An arginine on a loop of the target, a YdhG-like domain-containing protein from Bacteroidota, meets the starting nanobody through both a salt bridge and a backbone hydrogen bond. Nothing here has been assayed: all structures and effects on binding are computed.

The target sequence: MIRAIDDFFYSKSEPVNGCLNALRAFILKFSPDINEVWRYSMPFYNNHGKRVCYIWINKKTGWPYLGIVQGNLVNHPDLIAENRSKMKILPIDPCIDLPVNTITEILNLALSI

The starting nanobody: EVQLVESGGRLVRTGGSLRLSCAASGYTFDDYSMGWFRQAPGKEREVVAAITAIEDDTWYADSVKGRFTISRDNAKNTVYLQMNSLKPEDTAVYYCARDRLGDPPYNDESDYDYWGQGTQVTVSS

The predicted pose of the binder on its target:
Amino acid sequence: MIRAIDDFFYSKSEPVNGCLNALRAFILKFSPDINEVWRYSMPFYNNHGKRVCYIWINKKTGWPYLGIVQGNLVNHPDLIAENRSKMKILPIDPCIDLPVNTITEILNLALSI
Amino acid sequence: EVQLVESGGRLVRTGGSLRLSCAASGYTFDDYSMGWFRQAPGKEREVVAAITAIEDDTWYADSVKGRFTISRDNAKNTVYLQMNSLKPEDTAVYYCARDRLGDPPYNDESDYDYWGQGTQVTVSS
């Protein structure tokens, strides 16, 4: 039986599939203390037992995004809240290379909380 | 099969309070966001409040902010809508709905895949 997290990362068409897997790899390499779990039917990334971020896909645009769990505590110009009261997201254009400098800035802020 | 059953709707006076309940079954309740919608006669259905599975993040329509509170009890598979300071314009059929995603946007009706039958709330002068 295929795990749900494997289905999420291996069932999408390009260019979304490549983007999701690049983002997954980037987050997991960002710190040795980050671990991946499947929770709320989404891939989540914990640091020292604390939920930090997640990956999902915007239904309307089809774009992957990086979700920051405590987004209300992270002040970064590229994070958007939309209708969220705590979480914020970084939409990621699947047709271009990952914005690694932006993701690094955001993850550094999120991990320092 | 996924089922959502609202209860608690009734006639109340202006300024009164009312608590709606939505009992959920047939799925892993904890993993899904939930919303309350309402539809007044002659109007389109609108989102009133939403609560996520992640962190119990909440959202409220401007017309109810400060008066309504959404909450959830994962042990009972139930979502609640506490309605205070009720006004005649709150009169509507209230629906609970399940969002497959653990994350917003809360106000897009098309993201909700299962709906209850509705419970009538009537606020009199």
């Amino acid at each position: 039986m295929i795990r749900a997290i494997d289905d999420f990362f291996y069932s999408k068409s390009e260019p979304v599939n490549g983007c999701l897997n690049a983002l997954r790899a980037f987050i997991l390499k960002f710190s040795p203390d980050i671990n991946e779990v499947w929770r709320y039917s989404m891939p989540f990334y914990n640091n020292h037992g604390k939920r930090v971020c997640y990956i999902w896909i915007n239904k309307k645009t089809g774009w992957p995004y990086l979700g920051i769990v405590q987004g209300n505590l992270v002040n970064h110009p590229d994070l958007i809240a939309e209708n969220r009261s705590k979480m914020k997201i970084l939409p990621i254009d699947p047709c271009i290379d990952l914005p690694v400098n932006t993701i690094t800035e955001i993850l550094n802020l999120a991990l320092s909380i | 099969e996924v089922q959502l059953v609202e209860s608690g709707g009734r006639l109340v006076r202006t300024g009164g309070s009312l608590r709606l309940s939505c009992a959920a079954s047939g799925y892993t309740f904890d993993d899904y966001s939930m919303g309350w919608f309402r539809q007044a006669p002659g109007k389109e259905r609108e989102v009133v409040a939403a609560i996520t599975a992640i962190e119990d993040d909440t959202w409220y329509a401007d017309s109810v902010k400060g008066r309504f509170t959404i909450s959830r009890d994962n042990a009972k598979n139930t979502v609640y809508l506490q309605m205070n300071s009720l006004k005649p314009e709150d009169t509507a059929v209230y629906y609970c709905a399940r969002d497959r995603l653990g994350d917003p946007p809360y106000n897009d009706e098309s993201d909700y895949d299962y709906w209850g039958q509705g419970t009538q709330v009537t606020v009199s002068s």

Residues are numbered sequentially along each chain, not by an antibody scheme. That arginine is Arg84, in a target loop running from Asn83 to Met87. Nearby, the target offers a hydrophobic surface of Tyr40, Met42, Phe44 and Tyr54. The binder reaches both with CDR2 and CDR3.

The first mutant is T52S/I54L/L101V. Binder Thr52 grazes target Met87, Ile54 rests on the target's Tyr40, Phe44 and Met87, and Leu101 on its Trp56. Predicted association is favored over the start, so all three replacements stay. Leu54 additionally reaches target Tyr54 and Val69, while the other two keep their partners. Leucine may fit better, though its contribution is not isolated.

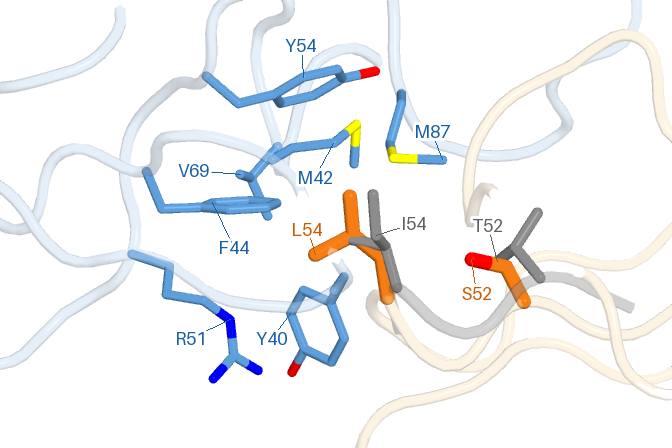
I54L and T52S, with old side chains gray, new ones orange, and target residues including Phe44, Tyr54 and Met87 blue. In every panel, a dashed line is a polar contact in that particular model; the discussion ignores those that don't recur across predictions.

S52G removes the binder serine that brushes target Met87. The computed consequence for complex formation is a large loss. No reliable bound arrangement emerges; perhaps glycine leaves CDR2 too flexible.

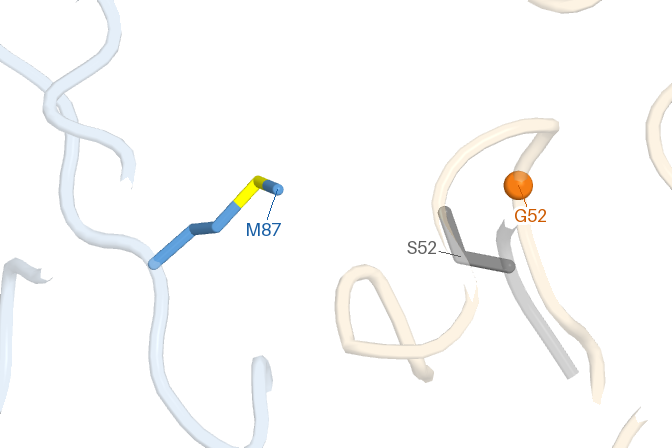
S52G beside target Met87.

D99N neutralizes a CDR3 aspartate with no lasting target contact. Predicted binding comes out stronger than for the best design so far, and Asn99 is kept. It has no steady partner either, but the backbone of binder Pro104 gains a hydrogen bond to target Arg84, suggesting an indirect effect on loop shape.

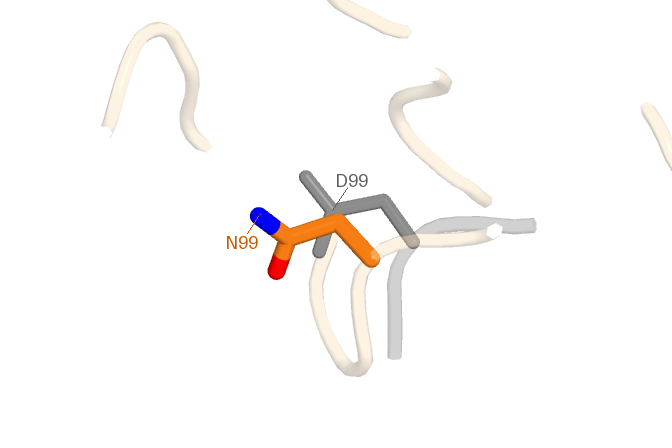
D99N, with no target residue near enough to draw.

Y106K puts lysine in place of a CDR3 tyrosine that also lacks a steady target partner. Predicted affinity declines. Lysine finds no partner, binder Pro104 loses its bond to target Arg84, and binder Arg100 sits near the like-charged target Lys59. The loop probably shifts.

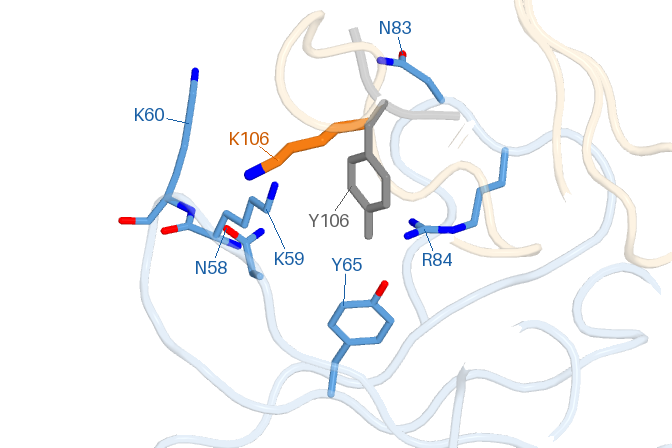
Y106K with target Lys59, Tyr65 and Arg84.

Y32N changes a CDR1 tyrosine that skims target Ser41. The modelled interaction keeps about the strength of the best design so far, and Tyr32 stays. Asparagine skims the same serine, so this position seems peripheral.

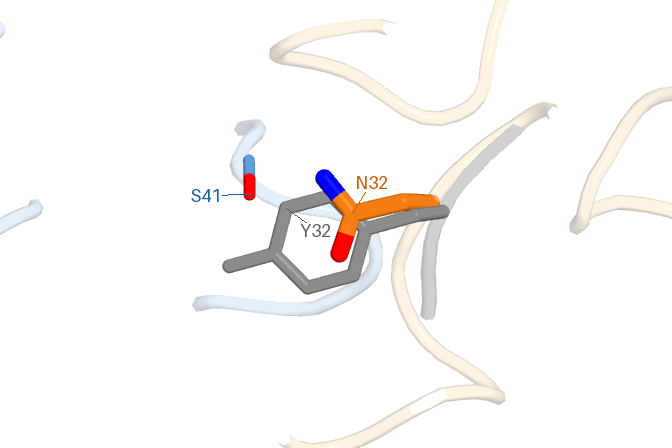
Y32N next to target Ser41.

Y106A trims the partnerless CDR3 tyrosine to a methyl group. Predicted association is disfavored relative to the best design so far. Alanine makes no steady contact, and among other shifts, binder Asp103 stops packing against target Tyr65, as it did with lysine. The harmless Y32N lost that contact too, so it cannot be the whole explanation. The ring may support CDR3 from within.

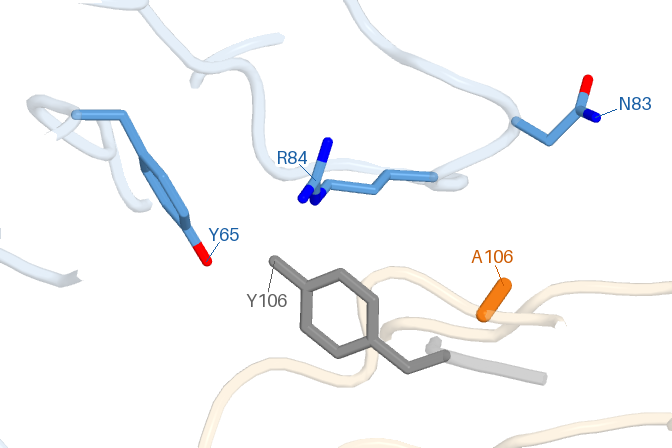
Y106A with target Tyr65, Asn83 and Arg84.

G102V adds a side chain to a CDR3 glycine that hardly reaches target Tyr40 and Met42. The computed result is a large gain in complex formation, and Val102 is carried forward. Valine settles against both residues. Covering this hydrophobic patch probably outweighs the contacts given up, including those of binder Leu54 with target Tyr40 and binder Val101 with target Trp56.

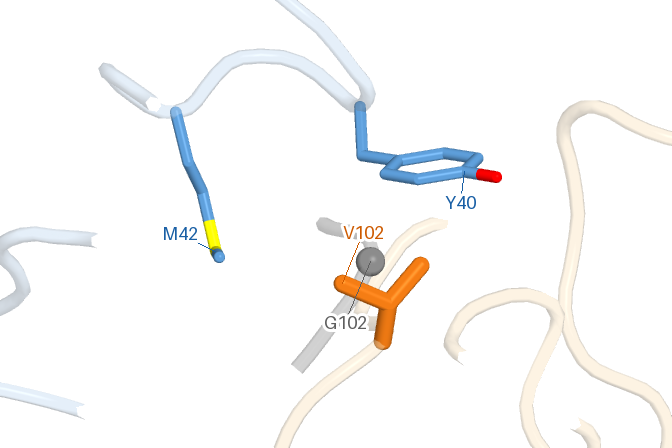
G102V beside target Tyr40 and Met42.

D57W replaces a CDR2 aspartate that hydrogen-bonds to the target backbone at Ser85, Lys86 and Met87, and to the Ser85 side chain. Predicted binding comes out far weaker. The binder can no longer be placed with confidence, presumably because a bulky indole cannot imitate a small carboxylate cupped by backbone NH groups.

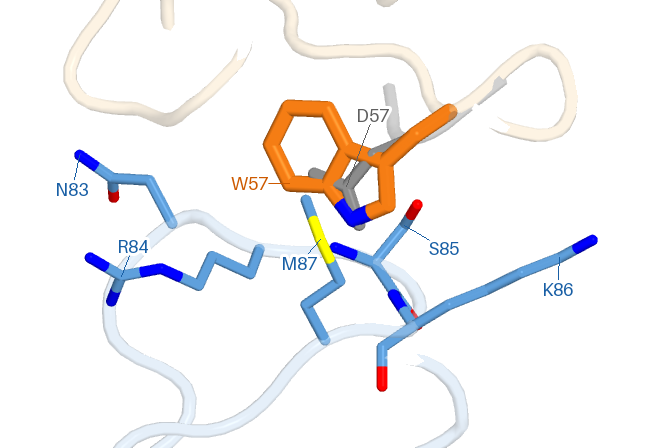
D57W and the target loop from Asn83 to Met87.

V102F enlarges the binder valine lying on target Tyr40 and Met42. Expected affinity falls sharply. Phenylalanine keeps Tyr40 but loses Met42, which suggests that the ring is too big to sit against both.

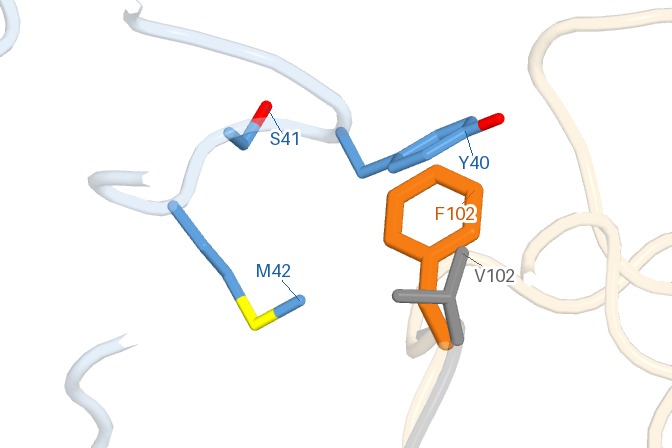
V102F with target Tyr40, Ser41 and Met42.

L54I/E55D/D57S alters CDR2, where Leu54 lies against the target's Phe44, Tyr54 and Met87, Glu55 against its Val69 and Lys86, and Asp57 holds its loop. The modelled interaction loses a great deal of strength. Ile54 trades target Tyr54 for Tyr40, Asp55 misses target Val69, and Ser57 only grazes target Ser85. The lost hydrogen bonds are a likely cause, but all three replacements could contribute.

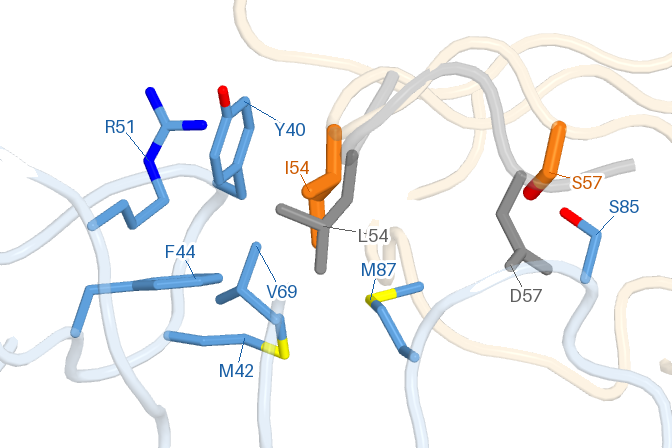
L54I and D57S with target Tyr40, Phe44, Ser85 and Met87.

E55S shortens the binder glutamate that leans on target Val69 and Lys86. Predicted association is strongly disfavored. Serine retains the backbone hydrogen bond to Lys86 but packs against neither residue, so side-chain length appears to matter.

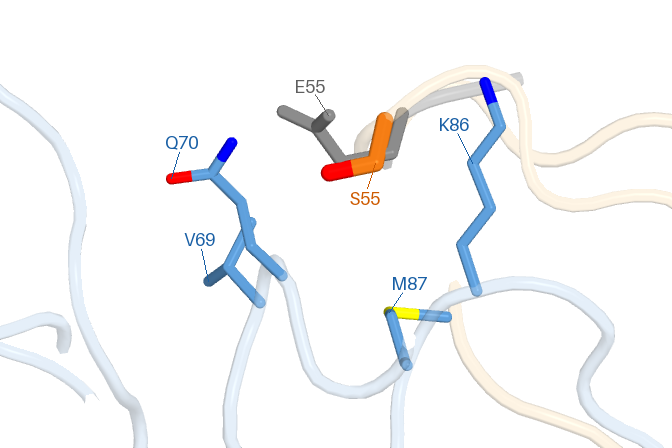
E55S near target Val69 and Lys86.

D57G/D103Y/Y106F changes the binder's loop-holding Asp57, its Tyr106, now lightly touching target Asn83 and Met87, and its Asp103, which hydrogen-bonds to target Tyr54 and Tyr65 and forms the salt bridge with Arg84. The computed effect on complex formation is a heavy loss. No dependable complex is found. Removing both carboxylates plausibly strips away the polar anchors, though individual effects cannot be separated.

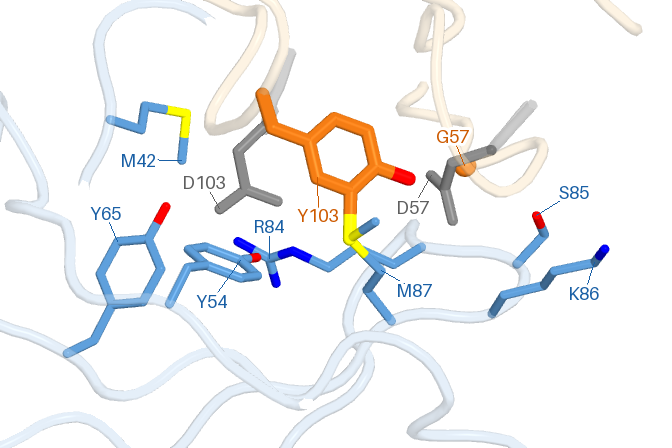
D103Y and D57G with target Tyr54, Tyr65, Arg84 and Ser85.

L54F swaps in a ring for the binder leucine on target Phe44, Tyr54 and Met87. Modelled binding comes out much weaker. Phenylalanine keeps those partners and adds target Tyr40 and Met42, while binder Glu55 slips off target Lys86. The extra bulk may crowd its neighbors: touching more need not mean fitting better.

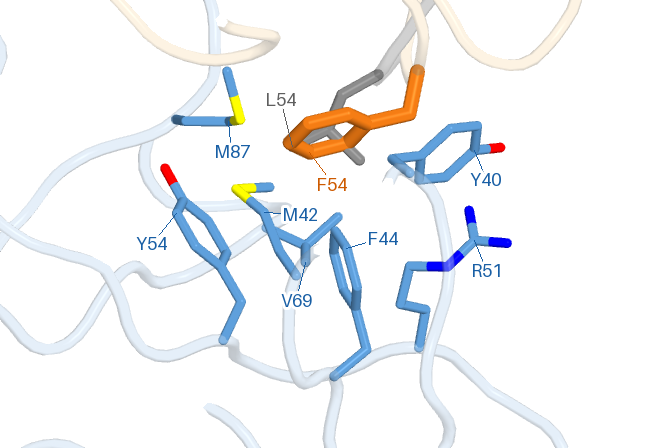
L54F among target Tyr40, Met42, Phe44, Tyr54 and Met87.

A53W/L54V/W59N changes that same leucine, along with binder Ala53, on target Tyr40, and binder Trp59, on target Asn83. Predicted affinity drops steeply. Trp53 spreads over target Tyr40, Met42 and Phe44, and Asn59 keeps its partner, but Val54 scarcely reaches the surface and binder Asp57 loses its bond to target Met87. Together the replacements may unseat CDR2.

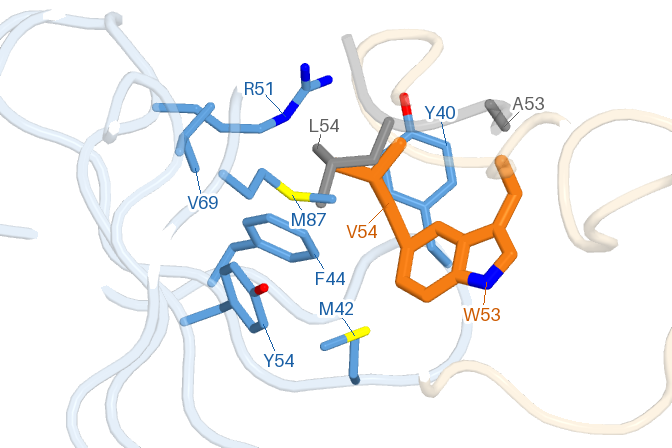
L54V and A53W with target Tyr40, Met42, Phe44 and Met87.

S110D puts a charge on a CDR3 position that brushes target Lys59. The computed interaction holds roughly its strength, and Ser110 stays. Aspartate forms no lasting contact, so a nearby opposite charge does not guarantee a salt bridge.

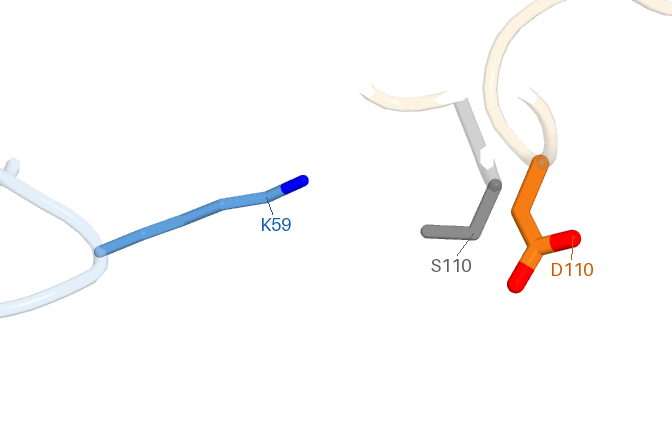
S110D near target Lys59.

V102Y returns to the binder valine on target Tyr40 and Met42. Predicted association is heavily disfavored. Like phenylalanine, tyrosine holds only Tyr40, and binder Glu55 again leaves target Lys86. Size is the likely problem for both rings.

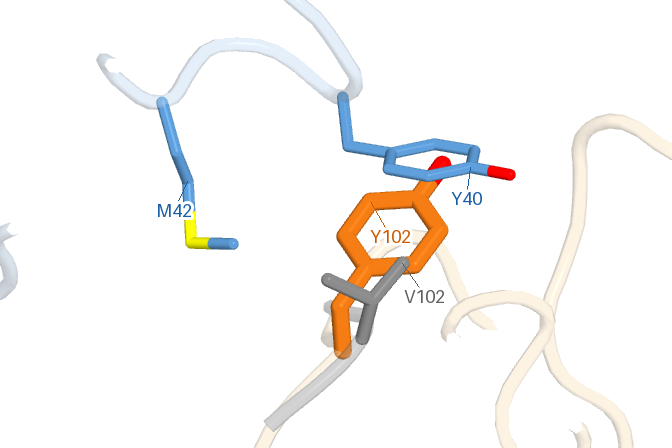
V102Y beside target Tyr40 and Met42.

D57Y exchanges the binder aspartate bonded to the target's Ser85 to Met87 backbone. The modelled consequence is a large loss in complex formation. As with tryptophan, no trustworthy placement results, consistent with a site that needs a compact hydrogen-bond acceptor.

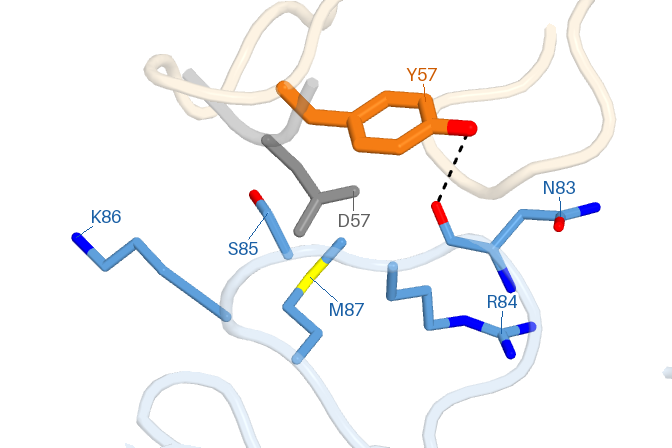
D57Y alongside target residues Asn83 to Met87.

A53K/D103Q/D111Y replaces binder Ala53, on target Tyr40, and the binder aspartates paired with target Arg84 and Lys59. Predicted binding comes out far weaker. There is no convincing complex to inspect; lost salt bridges and a lysine pushed toward a hydrophobic surface could each be responsible.

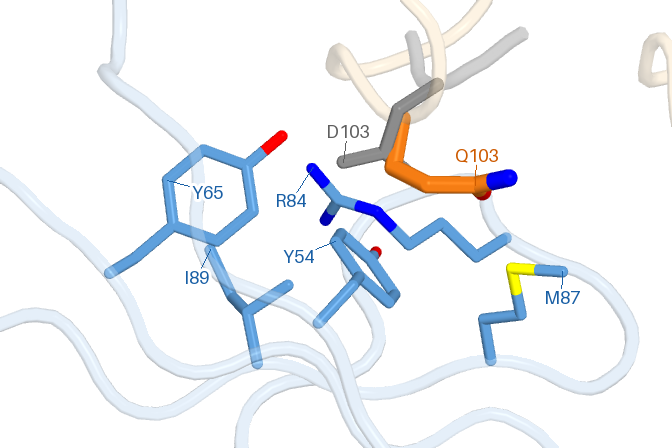
D103Q with target Tyr54, Tyr65 and Arg84.

E55W puts tryptophan where the binder's glutamate meets target Val69 and Lys86. Expected affinity declines. Tryptophan preserves both contacts and the backbone hydrogen bond, and adds target Gln70. That packing may explain why it costs less than serine, while the missing negative charge near Lys86 may explain why it still trails glutamate.

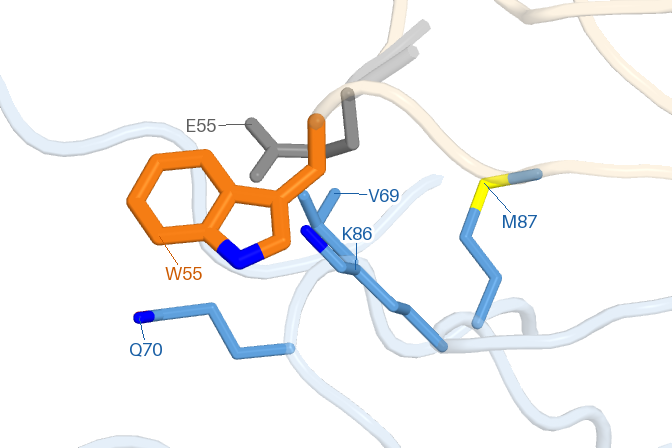
E55W with target Val69, Gln70 and Lys86.

The best design overall carries T52S/I54L/D99N/L101V/G102V. It is predicted to bind far better than the start, with a confidently modelled interface.

Its sequence: EVQLVESGGRLVRTGGSLRLSCAASGYTFDDYSMGWFRQAPGKEREVVAAISALEDDTWYADSVKGRFTISRDNAKNTVYLQMNSLKPEDTAVYYCARNRVVDPPYNDESDYDYWGQGTQVTVSS

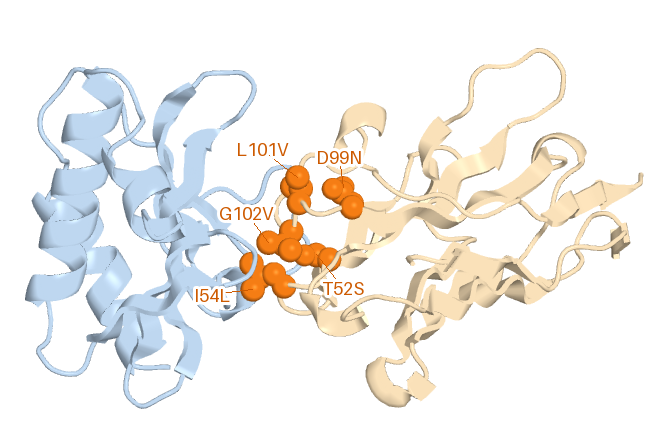
The whole final complex, target pale blue and binder pale orange, with side chains that differ from the start as orange spheres.

The predictions favor a binder with acidic anchors around a closely fitted hydrophobic center. Binder Asp57 holds the backbone of the target loop, and Asp103 joins the target's Arg84, Tyr54 and Tyr65, although it was only replaced in combinations. Binder Glu55 supplies length and charge beside target Val69 and Lys86. Further salt bridges link binder Asp31 to target Arg39, and binder Asp108 and Asp111 to target Lys59.

On the hydrophobic surface, the predictions prefer medium aliphatic side chains: valine at binder position 102 for target Tyr40 and Met42, and leucine at 54 for target Phe44, Tyr54 and Met87. They also favor the binder's Ser52, Asn99 and Tyr106, which make little or no contact and may shape its loops. They argue against aromatic rings at binder positions 54, 57 and 102, glycine at 52, a short side chain at 55, and lysine or alanine at 106.